Side-chain changes in a minibinder against a serine hydrolase

The target is a serine hydrolase domain-containing protein from Euthyneura, and the sequence used here may be just one domain of it.

Target sequence: MAESKKLLKILCIHGYRQNAKSFSEKTGSFRKIMKKYADLVYITAPHRVPPGNLGSAAWTSKPSSENGEASENTGDVESSGKSLDERGWWFTREDDYFKSTDFSNISKGFDTSVEMIIKILEDKNSQGFDGIIGFSQGACLVSILCMMQQMENKNWFKFAILFSGFKSPSSNHDKYYNQKITLPSLHVYGDSDQIIVHERSEELMSVFDNPKTLRHPGGHFVPASAPHKKVYTDFLEEMIQYGTST

Starting minibinder, 67 residues: MTLAELLASLTKRDRRQLKRIRERVGEEDVDEFLERKMKEKAQRIANGESESTEEFLWEVEAELFQQ

This is the structural model for those sequences.
């Protein structure tokens, strides 16, 4: 076994309403699994999510149109919302709202987010990145970056891990899914996921060439229990060998 | 497991996460939702599935906020 003294450097792209701090906290157990192999770099999306934009699917007894802004004291939410710092990479509606099932021609703020990420990936003062991880909205964004890299002959990263991923609902992004994505990938998704149903993650996975898969019985989270550890460590060990051969 | 037992078992990190959820939604509404989700979790455990408290709270937050 070659003892690599340098850890893989992996960029981590959070989900909707998260940020670098909250995503790093949520992935604490996952980071413990990855510790031997990787240094995880967390970044925060540039767009603030407006306060009072609560998901209607959580409460079937409270219609979202009646409770989105009016049922809770929005002024008090703004006061405490500073501690929340909820961010998004882009919005599917002009009023700064994201839903993964909003099939339209709207991708507000997407280009700004991509520009920010590309600056990080191409930073001349860093040693670059070996891999990229995305969760939910972040996994959707990562899938597009994988194809952008391929189309533009860039070498931003050598592999991707996509948690609860899905194909973008924006028609502006259709061109990124017209060819197989050849980058090595691990796709992780849950049978019980009520936010991104597993069929959507399988649809995205089918766009990738030779994808690796971790399908778990749970819901919308990054799984980090003992049965999953070997899948992650095997993938990273393979990526280390792949990187030294190429 | 009762709601009181769940709350007593939380780590510092999990208490901080639950506090953030309650600030966004309201304590009474979150507690009602938690009790429902805990019944679902108990059924999954009875069927042989496992899910950590951290994973459970993430699932709760994701469903409340469509993350």

The site consists largely of loops, with some helix and strand. It includes a nonpolar patch around target F135, F221 and V222, along with the positively charged R17 and K26. The starting binder meets it mainly through its fourth helix and the short tail that follows. All structures and binding outcomes here are computed, not measured. Every change is made in the binder, on the running best.

Would the binder bind better or worse after R36A? Neither, it is predicted to be similar. Binder R36, in the third helix, only grazes target A58 and W59, and alanine makes no lasting contact. The long, charged side chain seems to contribute little. The starting design remains the running best.

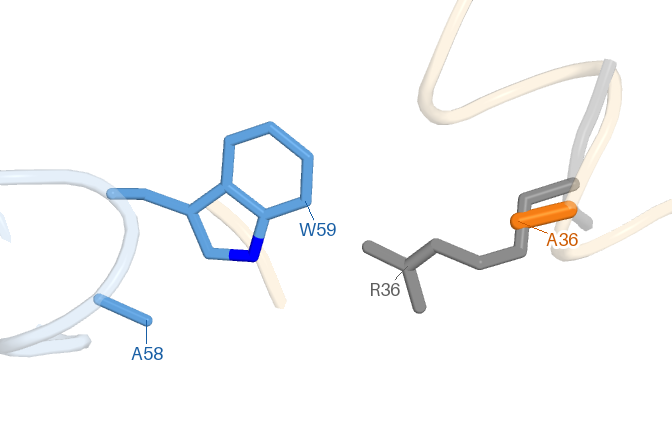
R36A near target A58 and W59, with the old side chain in gray, the new one in orange and target residues in blue. Dashes in these pictures mark polar contacts in a single prediction; only those that persist from model to model count as bonds in the text.

Is the Q67N variant expected to keep, gain or lose binding? It is expected to keep it. The binder's terminal glutamine rests against target R17, and its backbone hydrogen-bonds to target S136 and H220. The shorter asparagine retains R17 and H220, adds target Y16 and gives up S136, while binder F65 loses its hold on R17. These exchanges appear to balance, and Q67 stays.

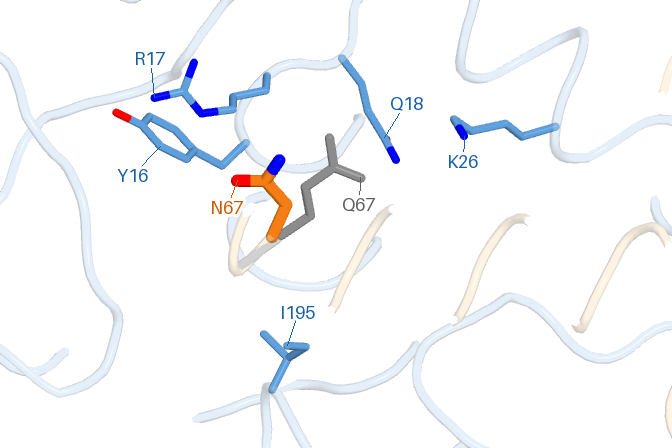
Q67N with target Y16, R17, Q18, K26 and I195.

Does E49F improve binding, or is it a liability? It improves predicted binding. Binder E49, in the loop before the fourth helix, lies against target P217, whereas phenylalanine covers both P217 and G218. Proline and glycine offer no charge to pair with a glutamate, so a flat, nonpolar ring probably suits this surface better. E49F is carried forward in the new running best.

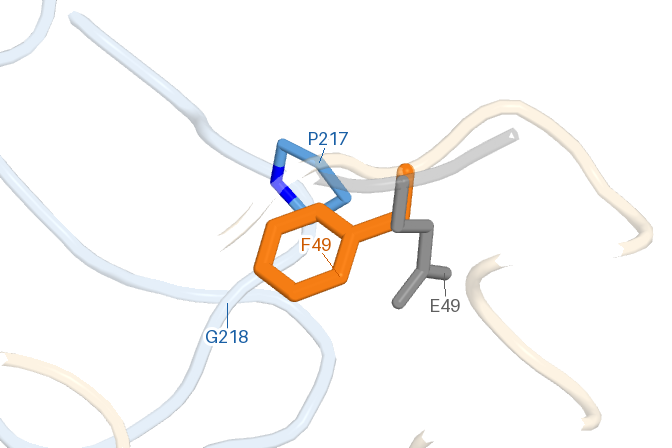
E49F beside target P217 and G218.

Would binding be stronger or weaker after V25E? Neither, by prediction. Binder V25, in the second helix, touches target W59. Glutamate instead forms salt bridges with target R93 and K99 and meets Y97 as the binder shifts position. Binder R24 meanwhile loses its salt bridge to target E86, so the new pairings may simply replace what is lost. The change is set aside.

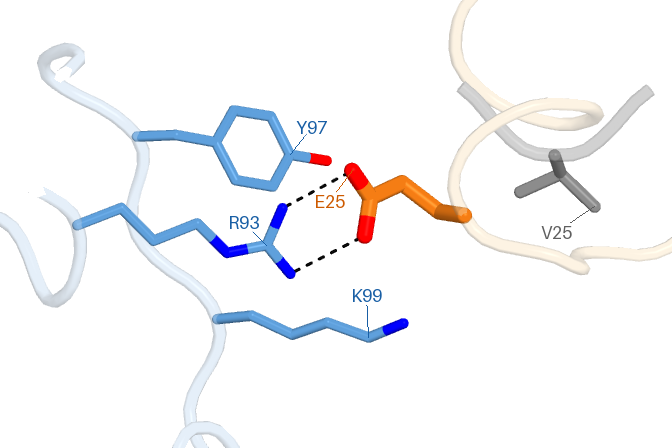
V25E with target R93, Y97 and K99, the old binder overlaid on the new placement.

Should we expect W58V to keep, gain or lose binding? It is predicted to lose binding. Binder W58 reaches from the fourth helix to target K26, T27, F135, F221 and V222. Valine reaches only K26, and the binder resettles. New contacts elsewhere apparently cannot make up for leaving the nonpolar patch uncovered. The running best is unchanged.

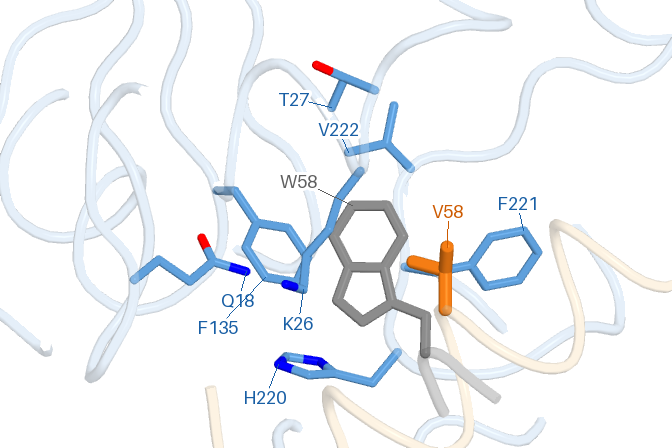
W58V among target residues including K26, T27, F135, F221 and V222.

Does E59N help binding, or is it a liability? It is a predicted liability. Binder E59, in the fourth helix, only skims target G219, H220 and F221. Asparagine settles against G219 and hydrogen-bonds to the backbone of H220. However, the hydrogen bonds from binder E55 to target A224 and from binder F65 to target R17 disappear, suggesting that the local gain unsettles the helix on either side. E59 stays.

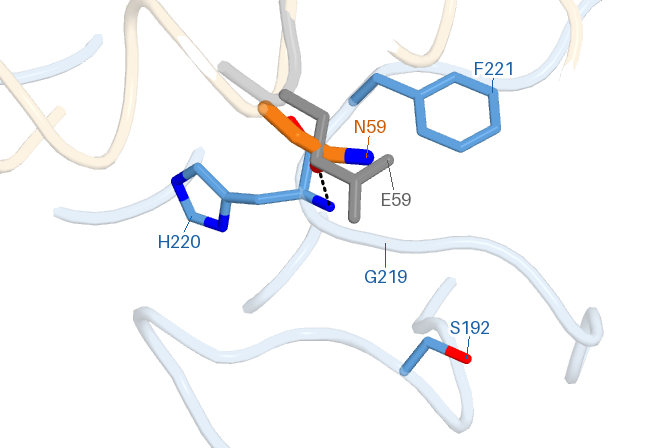
E59N with target S192, G219, H220 and F221.

Would the binder fare better or worse with G26Y? Neither, its computed binding is about the same. Binder G26, in the loop after the second helix, has no stable partner on the target. Tyrosine meets target T60 and K62 and hydrogen-bonds to target E66. The binder also moves, separating its E63 from target I195 and breaking the bond between its Q67 and target S136, which may cancel the benefit. G26 is retained.

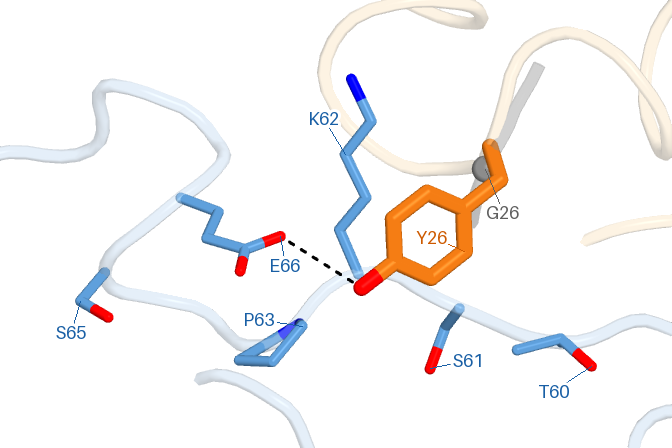
G26Y near target residues including T60, K62 and E66.

Is E63Y likely to keep, gain or lose binding? The prediction is a loss. At this fourth-helix position, glutamate and tyrosine both lie against target Q194 and I195. Farther along, binder F65 loses its backbone hydrogen bond to target R17, and binder Q67 trades R17 for target Q18. The contacts do not clearly explain the result. The running best keeps E63.

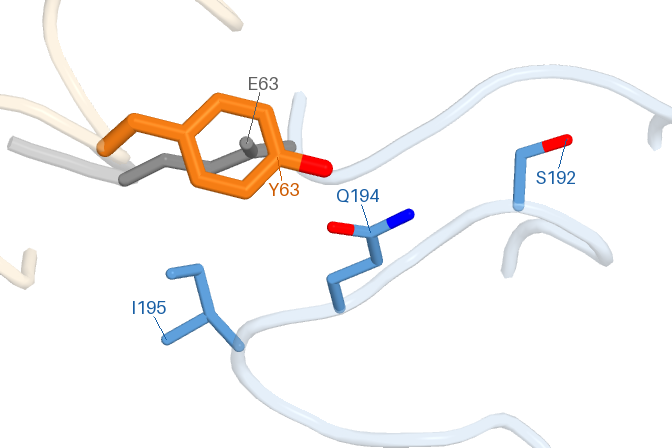
E63Y with target S192, Q194 and I195.

Does W58F improve binding, or does it hinder it? It improves predicted binding by a large margin. Phenylalanine keeps the tryptophan's contacts with target K26, T27, F135, F221 and V222 and also reaches target F23. The binder shifts, bringing its R44 against target G218, its F49 against target F221 and its S50 backbone into a hydrogen bond with target S225, though a few contacts with target R17 and Q194 lapse. Taken with the valine trial, this suggests that the patch needs a sizeable side chain, and that a single ring seats better than the bulkier indole. W58F joins E49F in the running best.

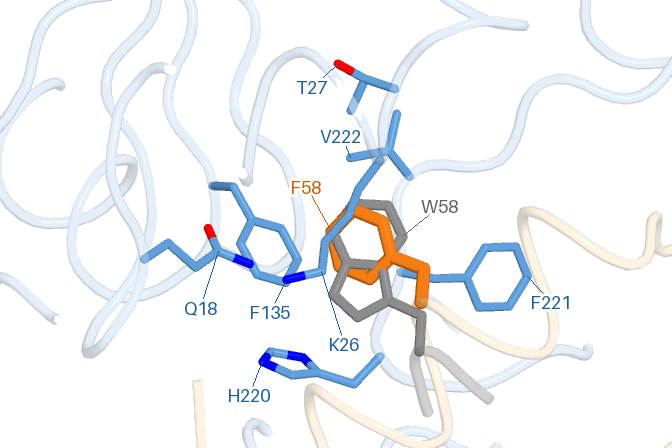
W58F among target residues including K26, T27, F135, F221 and V222.

Would the binder bind better or worse after V25A? Neither, it is expected to be similar. In the running best, binder V25 only brushes target K62, and alanine has no persistent contact. As with glutamate, the identity of this second-helix residue seems to matter little. V25 stays.

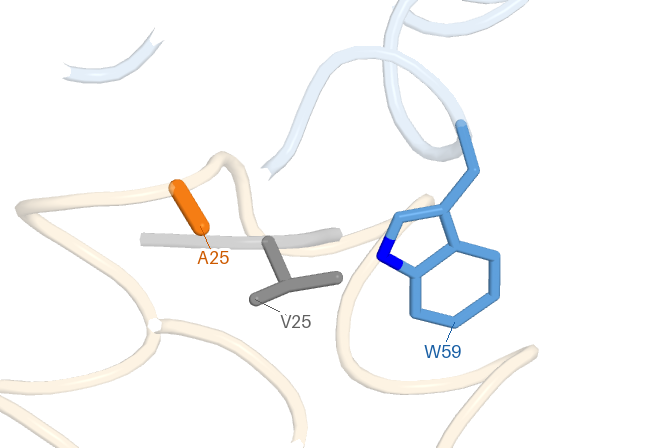
V25A with target W59.

Is the Q67S variant expected to keep, gain or lose binding? It is predicted to keep it. At the binder's terminus, glutamine and serine both use their backbone to hydrogen-bond to target Y16 and S136, and both touch target Q18. Serine swaps a side-chain bond with Q18 for one with the backbone of Y16. Reliance on backbone contacts may explain why both asparagine and serine are tolerated. The change is not adopted.

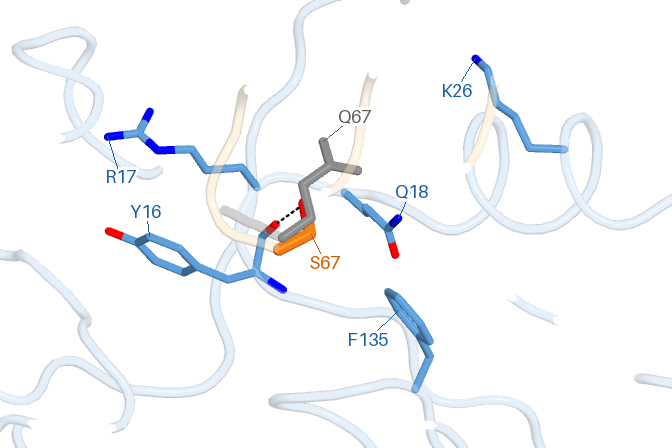
Q67S with target Y16, R17, Q18, K26 and F135.

Is E54Y an improvement or a liability? It is a liability for computed binding. Binder E54, early in the fourth helix, lies against target K26, G28 and S29, hydrogen-bonding to the backbone of G28 and S29 and to the S29 side chain. A carboxylate is well suited to the exposed amide groups near the start of a helix. Tyrosine merely touches S29, and binder F58 loses contact with target F23. The missing hydrogen bonds are the likely cost, and E54 stays.

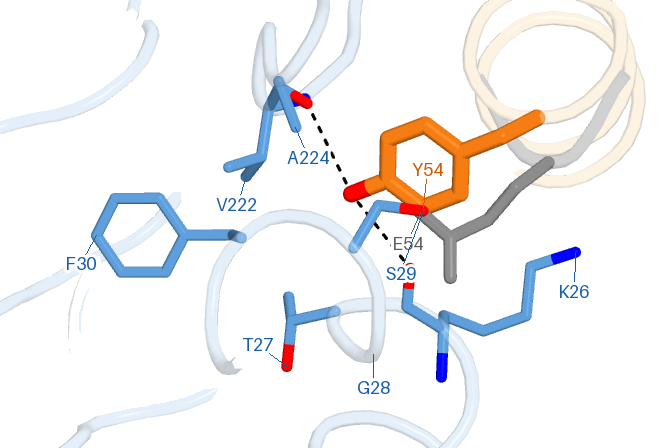
E54Y near target residues including K26, T27, G28 and S29.

Would binding be stronger or weaker after E51I? Neither, the prediction is much the same. In the binder loop before the fourth helix, both glutamate and isoleucine lean on target F221. The binder repositions, gaining a salt bridge from its R16 to target E25 and losing the one from its R24 to target E86. A more hydrophobic side chain seems to add nothing here, and E51 is retained.

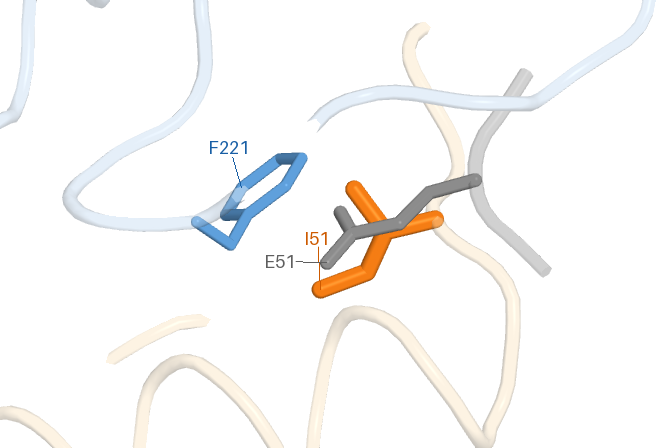
E51I beside target F221.

Should we expect E59Y to keep, gain or lose binding? It is expected to lose binding. Binder E59 now rests on target F221. Tyrosine contacts both F221 and target H220, but binder F49 comes away from F221, perhaps crowded out by the new ring. Like asparagine, tyrosine adds contact locally while costing contact elsewhere. Both also remove a negative charge, which may contribute. E59 stays.

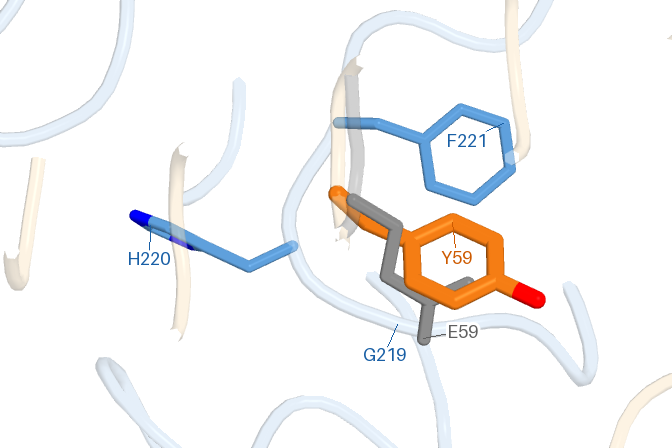
E59Y with target G219, H220 and F221.

Does A62L improve binding, or is it a liability? It is predicted to be a severe liability. Binder A62, a helical turn beyond F58, sets its methyl group against target H220. With leucine, the binder cannot be placed reliably on the target, so there are no new contacts to compare. A plausible inference is that the space is too tight for leucine and the helix cannot seat. A62 is retained.

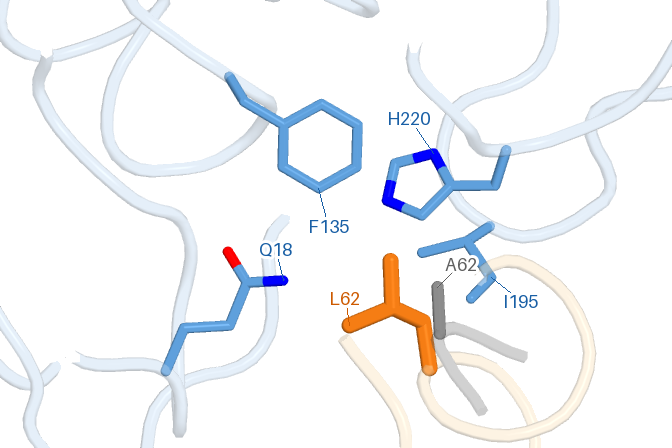
A62L with target Q18, F135, I195 and H220.

Would the binder bind better or worse after Q66L? Worse, according to the prediction. Binder Q66, in the tail, has only glancing contact with target Y16, G55 and I195. Leucine lies against target R17 and Q18, while neighboring binder Q67 loses its packing against target Y16 and Q18 and its hydrogen bond to Q18, turning toward target F98 and S100. Leucine seems to displace the terminus from a better polar fit. Q66 stays.

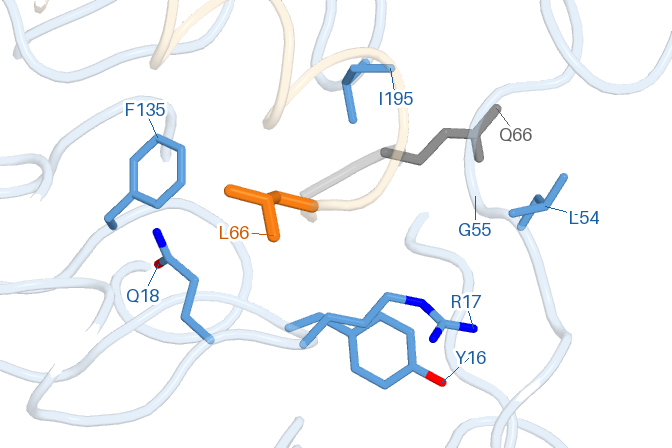
Q66L near target residues including Y16, R17, Q18, G55 and I195.

Is the L6F variant expected to keep, gain or lose binding? It is expected to gain binding. Neither leucine nor phenylalanine at this first-helix position makes a lasting contact with the target. Elsewhere, binder F65 gains contact with target E86, and binder S50 loses its bond to target S225. The contacts do not explain the gain, although altered packing within the binder is one possibility. L6F is carried forward.

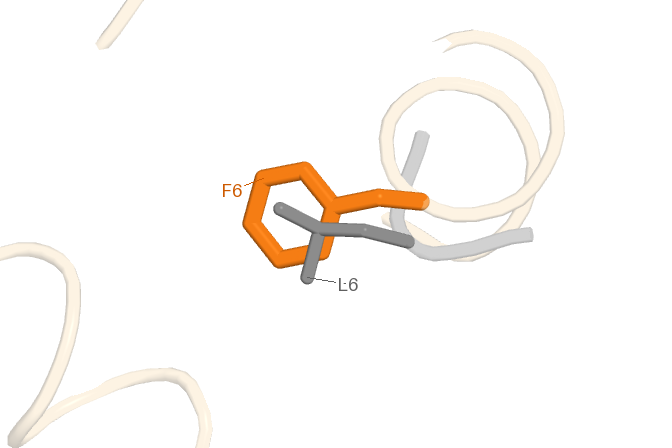
L6F, with no target residue close enough to be drawn.

The best design overall combines L6F, E49F and W58F. It is predicted to bind far better than the starting design, and its interface is modelled with confidence.

Final sequence: MTLAEFLASLTKRDRRQLKRIRERVGEEDVDEFLERKMKEKAQRIANGFSESTEEFLFEVEAELFQQ

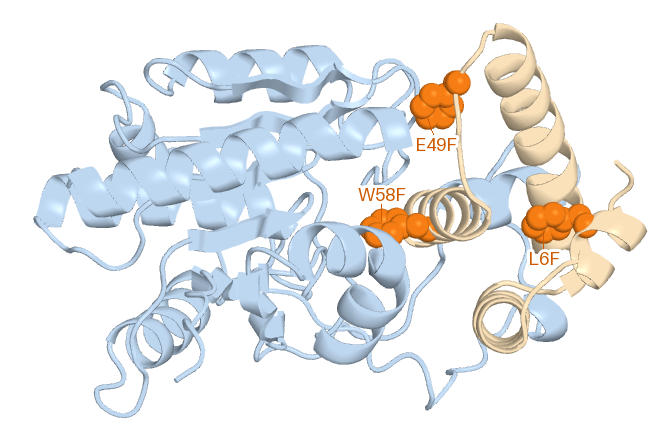
The whole final complex, with the target in pale blue, the binder in pale orange and the side chains changed by L6F, E49F and W58F as orange spheres.

The predictions favor an interface carried by the binder's fourth helix. At binder position 58, they prefer phenylalanine to both tryptophan and valine against target F23, F135, F221 and V222. Around it, they favor a small alanine at 62 against target H220, a glutamate at 54 to hydrogen-bond with target G28 and S29, and the original glutamates at 59 and 63. Beyond that helix, they favor phenylalanine at binder position 49, over target P217 and G218, and at position 6, for reasons that remain unclear. The binder's tail does best with a polar glutamine at 66, while 67 accepts glutamine, asparagine or serine.

The changes tried at binder positions 25, 26, 36 and 51 make little predicted difference, even when they add contacts. What the predictions advise against is extra bulk at binder position 62 above all, then a small side chain at 58, tyrosine at 54, 59 or 63, asparagine at 59 and leucine at 66.